# Changing a minibinder against a Shewanella DUF1971 domain-containing protein

Target sequence: MSFVPKGYVKCKKTPVFSEQDMPAIYRERHFTRPGVYEQIHVIQGELMFFGYLDKLGEVNREVRLGANETAISHPGYWHSIKPLTPDTRFEIHFFIKPEGPVEQA

Starting binder sequence: HEEDEYFNLSDPADREFFGGFSRKQRRSIARDIKRIFKRNKSMNRAHQEIMRVLKRKYGATEDEGNYFFTVLYIAF

A model of the two together, with the target as the first chain:
């Protein structure tokens, strides 16, 4: 949606992707695991984020992202992404709520 | 928690995708996926190999394989 809740910390960041080297599953409808927030961060170019009502439902959200813009996929949210230009570069950041002592500085 | 190291079968989504495998199978799958990530610098190639191995060796569906991939990528 629009932000990651307090208490969540970044646990993983993907490499920077282009259209050619992103895993195919990200283009397809998939969902964010319970307990995880995904932030799609566009570095350059343009990218479309699609949100879905459920696994088989209609698109209920379309967000166009330019450079330095982000979209948040909350836990359990069905979504897909589509780079719109050949020079699009983006990365995905994953956030979890730690159970024990905070390990991130 | 009464779960495997990486999986939480008390959660409905994890149960849907991981519950068709025994605990022994899930441990073996995790070991294989960890090895595949170490072997492949390309996330796309690792994903392709994971899907192939999980289907061939464990009979995983496409949805099951993709869920293992996404969960364990974060873990490893």

All structures and binding effects described here come from computation, not measurement.

## Asn44Trp

What does changing the binder's Asn44 to tryptophan do to the interaction with the target?

Result: It is predicted to loosen the interaction. In the parent, meaning the best design so far, Asn44 in helix 3 rests against the target's Met22 and Pro23. With tryptophan, the binder cannot be placed reliably, perhaps because the bulky ring does not fit beside that loop. The starting design remains the parent.

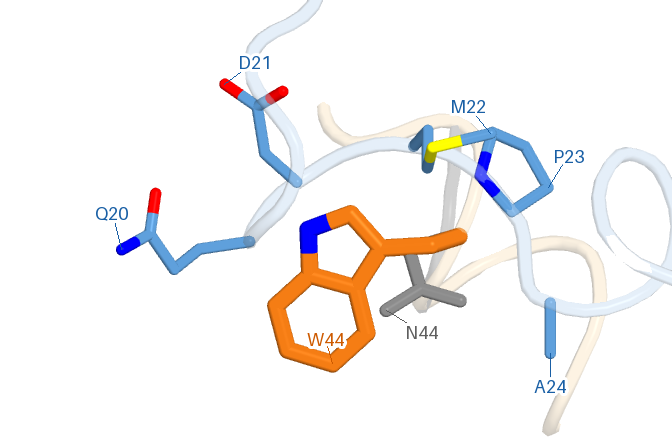
Asn44Trp laid onto the parent's pose, with the old side chain gray, the new one orange and target residues Gln20 through Ala24 blue. Here and below, any dashes link polar atoms that lie close in one sampled model; a bond that most other predictions lack is treated as absent in the text.

## Met43Val and Ile74Glu

How would Met43Val and Ile74Glu change the interaction?

Result: They would be expected to weaken it. The binder's Met43, in helix 3, nestles among the target's Thr14, Phe17, Pro23 and Tyr26, while Ile74, in helix 4, meets the target's Val36 and Phe94. This candidate has no dependable bound structure. Shortening one nonpolar side chain or charging the other could be responsible, and neither change is kept.

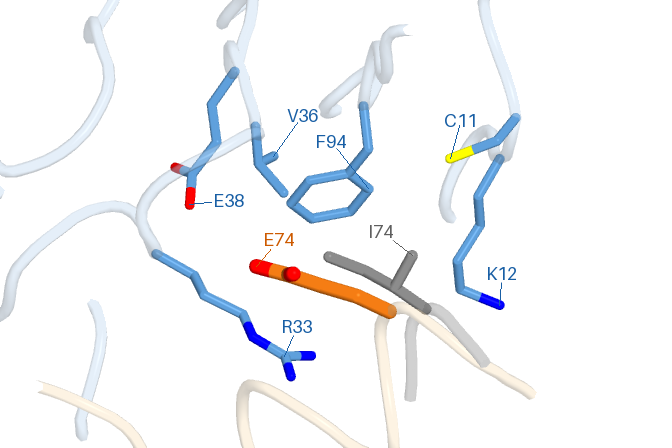
Ile74Glu with target residues including Val36, Glu38 and Phe94.

## Glu62Arg and Tyr73Phe

Do Glu62Arg and Tyr73Phe, both in helix 4, leave binding unchanged?

Result: No, predicted binding goes up sharply. The binder's Glu62 puts a negative charge beside the target's Glu28, and arginine replaces that likely repulsion with a salt bridge. Phe73 keeps tyrosine's backbone hydrogen bond to the target's Lys12 and its packing against Lys12, Thr14 and Phe94, and also reaches Lys13. The charge reversal is an appealing explanation, but the two effects cannot be separated. This candidate becomes the parent.

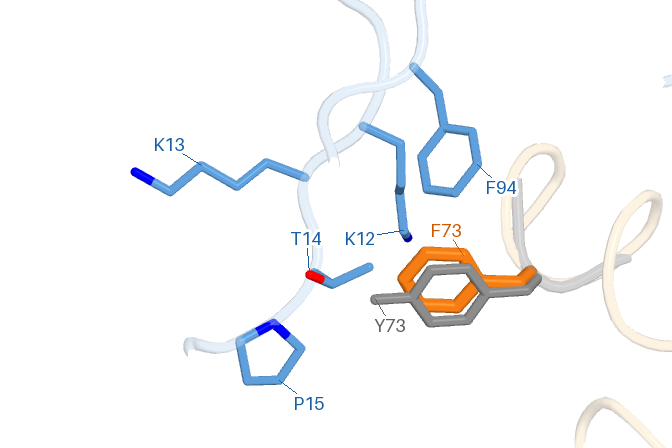
Tyr73Phe with target residues Lys12 through Pro15 and Phe94.

## Met43Val and Phe69Met

True or false: would Met43Val and Phe69Met boost the binder's affinity?

Result: False; predicted affinity falls steeply. Val43 still touches the target's Phe17 and Pro23 and picks up Pro15, but loses Thr14 and Tyr26. In helix 4, the binder's Phe69 leans on the target's Ile25, whereas Met69 finds no lasting partner. Poorer nonpolar packing at either position could explain the loss, and the parent stays.

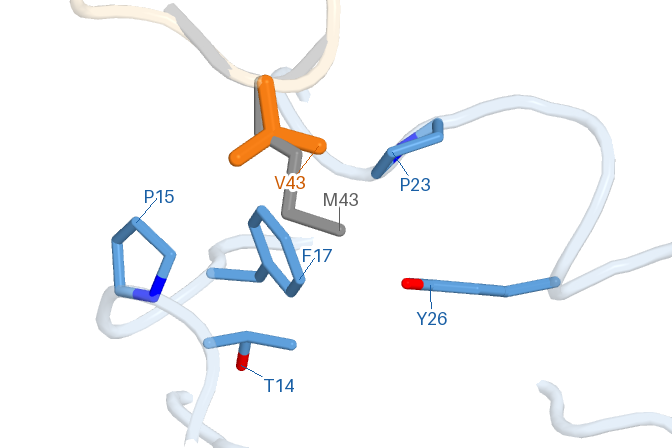
Met43Val with the target's Thr14, Pro15, Phe17, Pro23 and Tyr26.

## Phe17Val and Phe73Tyr

What do Phe17Val and Phe73Tyr do to the interaction?

Result: They loosen the modelled interaction. The binder's Phe17, in helix 1, lies against the target's aromatic Phe31 and Trp78, which valine seems too short to reach. Restoring tyrosine at binder position 73 gives up the target's Lys13 while preserving the other contacts there. Either loss may matter, and both changes are dropped.

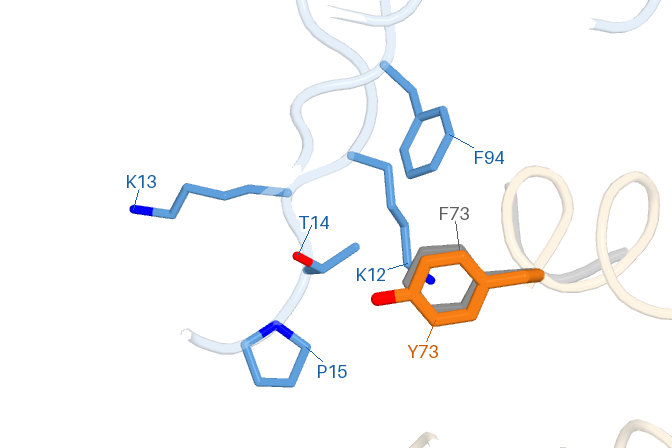
Phe73Tyr with target residues Lys12 through Pro15 and Phe94.

## Asn66Tyr

How would Asn66Tyr, in helix 4, change the interaction?

Result: It is predicted to weaken it. Tyrosine retains asparagine's contact with the target's Ile25 and adds His30, and the binder's Arg62 now touches Ile25 too. However, the binder's Phe69 and Met43 lose the target's Ile25 and Tyr26, respectively. The larger side chain may make its new contact at the expense of better packing elsewhere, so Asn66 is retained.

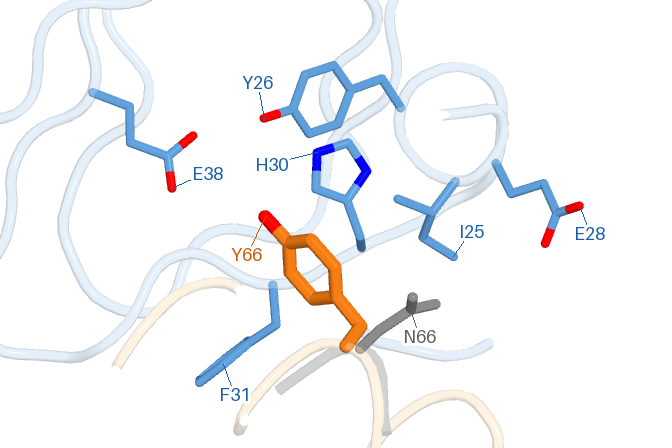
Asn66Tyr with target residues including Ile25, Tyr26 and His30.

## Asp11Val

Does Asp11Val leave binding unchanged?

Result: Yes, computed binding is about the same. At this binder loop position, aspartate and valine both touch the target's Pro34, suggesting that the contact needs no charge. The binder's Met43 also gains the target's Pro15, without evident benefit. The parent keeps its place.

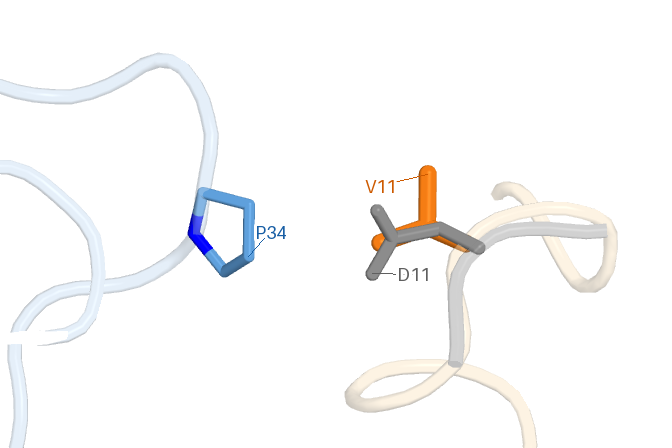
Asp11Val with the target's Pro34.

## Asn44Glu and Asp63Trp

True or false: would Asn44Glu and Asp63Trp raise affinity for the target?

Result: False; predicted affinity drops greatly. In the parent, Asn44 contacts the target's Asp21, Met22 and Pro23, and Asp63 in helix 4 forms a salt bridge with the target's Lys55. Glutamate could be repelled by Asp21, and tryptophan cannot form a salt bridge. With no trustworthy bound structure for the candidate, both explanations remain tentative. Neither change goes forward.

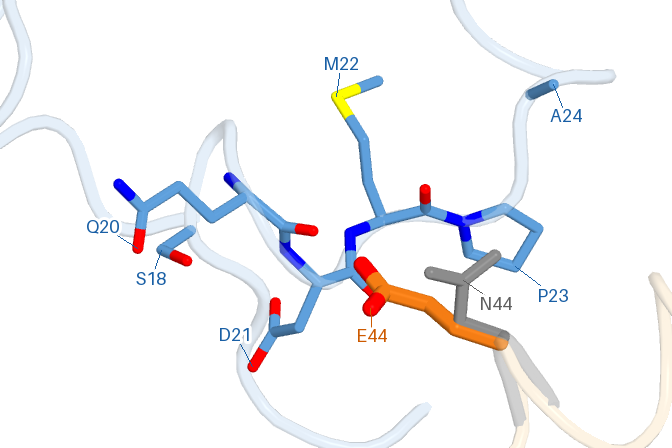
Asn44Glu laid onto the parent's pose, with target residues including Asp21, Met22 and Pro23.

## His47Leu and Phe69Met

What do His47Leu and Phe69Met do to the interaction?

Result: They are predicted to loosen it considerably. The binder's His47, in helix 3, spans the target's Pro23 and Ile25, but leucine touches only Pro23. Met69 holds on to Ile25. The binder's Met43 loses the target's Pro23 and Tyr26, and its Asn44 loses Asp21, although its Phe76 gains a backbone hydrogen bond to the target's Lys12. The pair seems to unsettle the packing of helix 3 and is set aside.

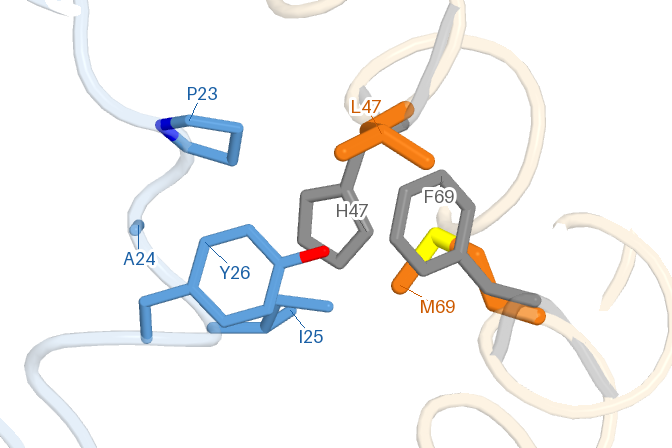
His47Leu and Phe69Met with target residues Pro23 through Tyr26.

## Asp11Asn

How would Asp11Asn change the interaction?

Result: The prediction is that it would hardly change it. Asparagine keeps aspartate's shape without the charge and still meets the target's Pro34, again suggesting a tolerant loop position. The binder's Phe69 gains the target's Pro23 to no clear advantage, and the parent stands.

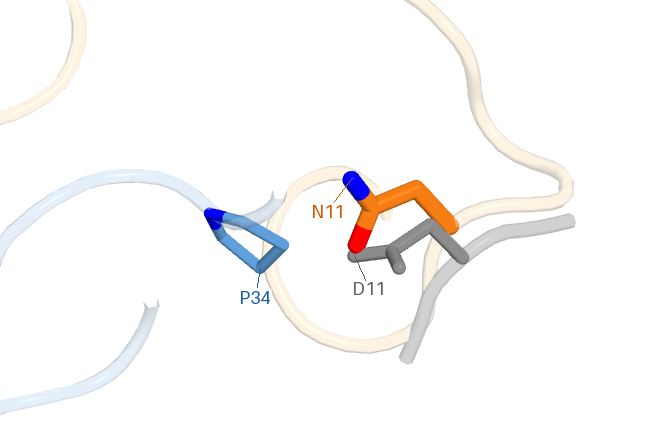
Asp11Asn with the target's Pro34.

## Phe7Leu

Does Phe7Leu leave binding unchanged?

Result: No, predicted binding goes down. Phe7, in a binder loop, only grazes the target's Arg33, and leucine has no consistent contact with the target. So faint a contact does not readily explain the result; the ring might instead help shape the binder's own loop. Phe7 stays.

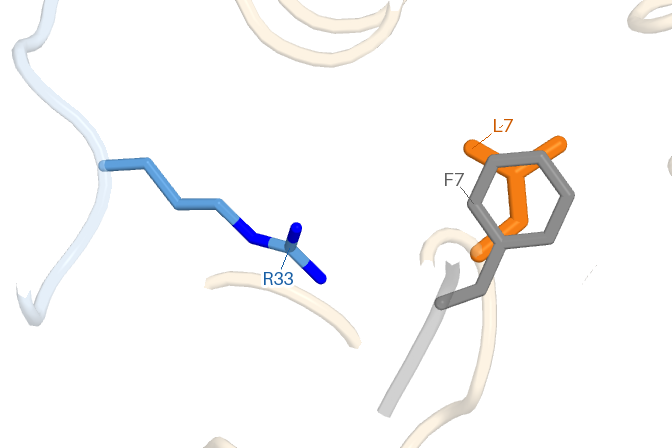
Phe7Leu with the target's Arg33.

## Phe18Trp and Arg62Tyr

True or false: would Phe18Trp and Arg62Tyr boost affinity?

Result: False; computed affinity is far lower. The parent's Phe18, in helix 1, just brushes the target's Arg33, while its Arg62 pairs with the target's Glu28. Tyrosine lacks the charge for that pairing, and tryptophan may crowd its surroundings. The candidate's placement is too uncertain to show what happens, and the parent is retained.

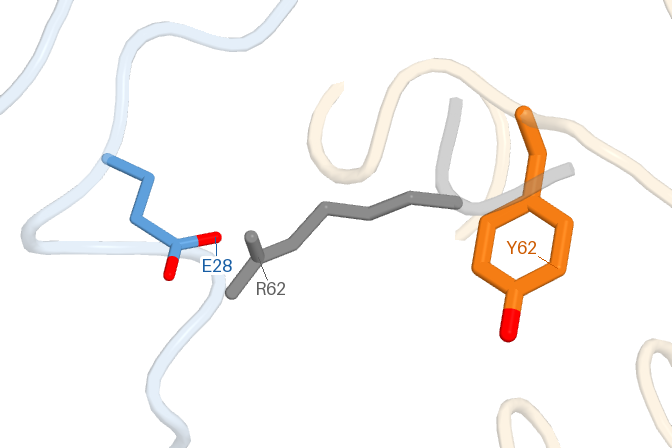
Arg62Tyr laid onto the parent's pose, with the target's Glu28.

## Glu16Lys and Arg62Ile

What do Glu16Lys and Arg62Ile do to the interaction?

Result: They greatly loosen the modelled interaction, and no convincing bound arrangement emerges. The binder's Glu16, in helix 1, has no persistent target contact, while isoleucine cannot replace Arg62's salt bridge to the target's Glu28. Losing that bridge is a plausible cause, though the charge reversal at position 16 may contribute. Both changes are dropped.

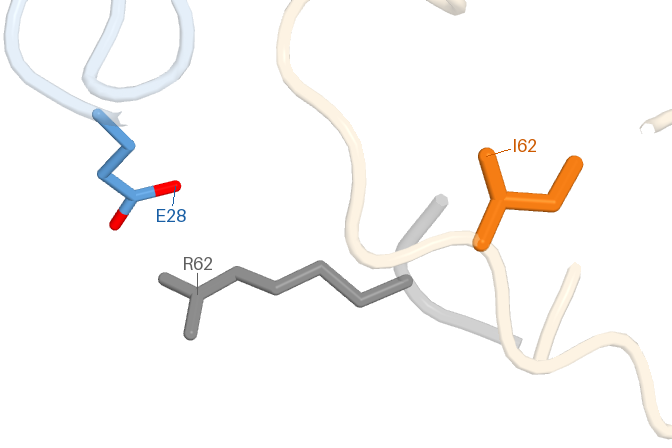
Arg62Ile laid onto the parent's pose, with the target's Glu28.

## Thr70Glu

How would Thr70Glu, in helix 4, change the interaction?

Result: It would be expected to strengthen it. Threonine scarcely reaches the target's Ile25, whereas the longer glutamate hydrogen-bonds to the target's Tyr26 and lies against Phe94. The binder's Met43, His47 and Asp63 also gain the target's Pro15, Ala24 and Trp78, respectively, while its Asp11 leaves Pro34. Glu70 does sit near the target's negatively charged Glu38, but the gains apparently outweigh any repulsion. This candidate becomes the parent.

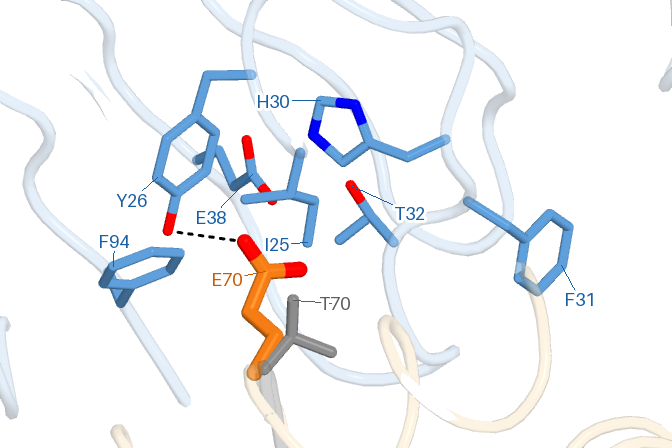
Thr70Glu with target residues including Ile25, Tyr26, Glu38 and Phe94.

## Asn66Leu and Phe69Met

Do Asn66Leu and Phe69Met leave binding unchanged?

Result: No, predicted binding falls a long way. Both positions still touch the target's Ile25, but the binder's Glu70 loses its hydrogen bond to Tyr26. The binder's His47 leaves the target's Ala24, and its Asn44 trades contact with Asp21 for a hydrogen bond to the Ala24 backbone. These indirect shifts may account for the decline, though neither change can be singled out. The parent stays.

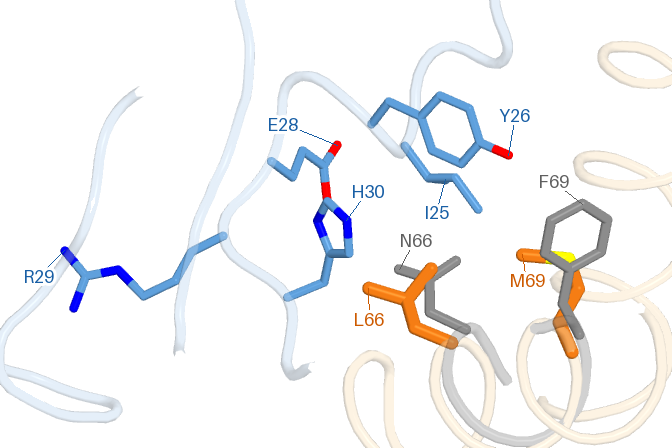
Asn66Leu and Phe69Met with target residues including Ile25, Tyr26 and His30.

## Phe73Thr

True or false: would Phe73Thr boost the binder's affinity?

Result: False; modelled affinity drops sharply. Threonine keeps the target's Phe94 but loses the packing along Lys12, Lys13 and Thr14, as well as the backbone hydrogen bond to Lys12. The binder's Phe76 bonds to Lys12 instead and its Phe69 gains Pro23, yet contacts with the target's Ala24 and Trp78 disappear. A large ring probably helps seat this end of helix 4, so Phe73 is kept.

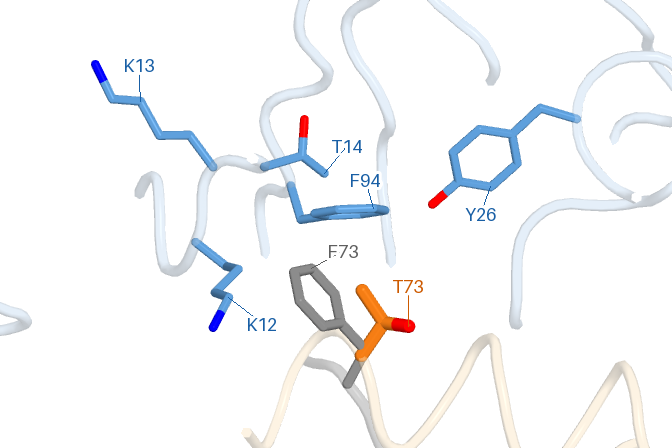
Phe73Thr with the target's Lys12, Lys13, Thr14, Tyr26 and Phe94.

## Asp14Met

What does Asp14Met, in helix 1, do to the interaction?

Result: It is predicted to loosen it severely. The binder's Asp14 forms a salt bridge with the target's Arg33, whereas uncharged methionine merely skims Arg33 and Pro34. The backbone hydrogen bond from the binder's Tyr6 to Arg33 also goes, suggesting that aspartate holds the arginine in position. Contacts with the target's Ala24 and Trp78 are lost too, although the binder's Glu70 gains Ile25. Asp14 is retained.

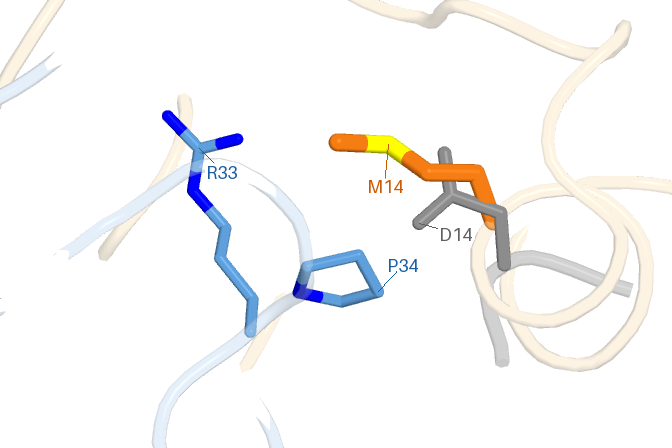
Asp14Met with the target's Arg33 and Pro34.

## Glu62Arg, Thr70Glu and Tyr73Phe together

The best design overall carries these three changes and is predicted to bind far better than the starting binder.

Final binder sequence: HEEDEYFNLSDPADREFFGGFSRKQRRSIARDIKRIFKRNKSMNRAHQEIMRVLKRKYGATRDEGNYFFEVLFIAF

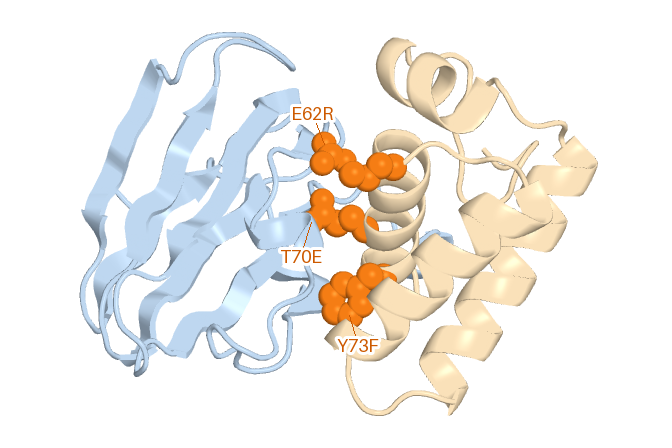
The whole final complex, with the target pale blue, the binder pale orange and the Glu62Arg, Thr70Glu and Tyr73Phe side chains as orange spheres.

## What this target wants from a binder

The predictions favor complementary charges: binder Asp14 opposite target Arg33, binder Arg62 opposite target Glu28, and binder Asp63 opposite target Lys55. Of these positions, only 14 is tested alone. They also favor glutamate at binder position 70, where it reaches the target's Tyr26 and Phe94 despite a like charge nearby.

For packing, they favor an aromatic ring at binder position 73, against the target's Lys12 to Thr14 stretch and Phe94. Paired changes suggest keeping the binder's long Met43 by the target's Pro23 and Tyr26, its His47 and Phe69 on Ile25, its Phe17 on Phe31 and Trp78, and its nonpolar Ile74 on Val36 and Phe94.

The predictions argue against bulky aromatics in place of the binder's Asn44 or Asn66, smaller replacements for Phe7 or Phe73, and removing the charge of Asp14. Every candidate containing Phe69Met fares much worse, though it always comes with another change. Binder position 11 appears more forgiving, accepting valine or asparagine with little effect on predicted binding.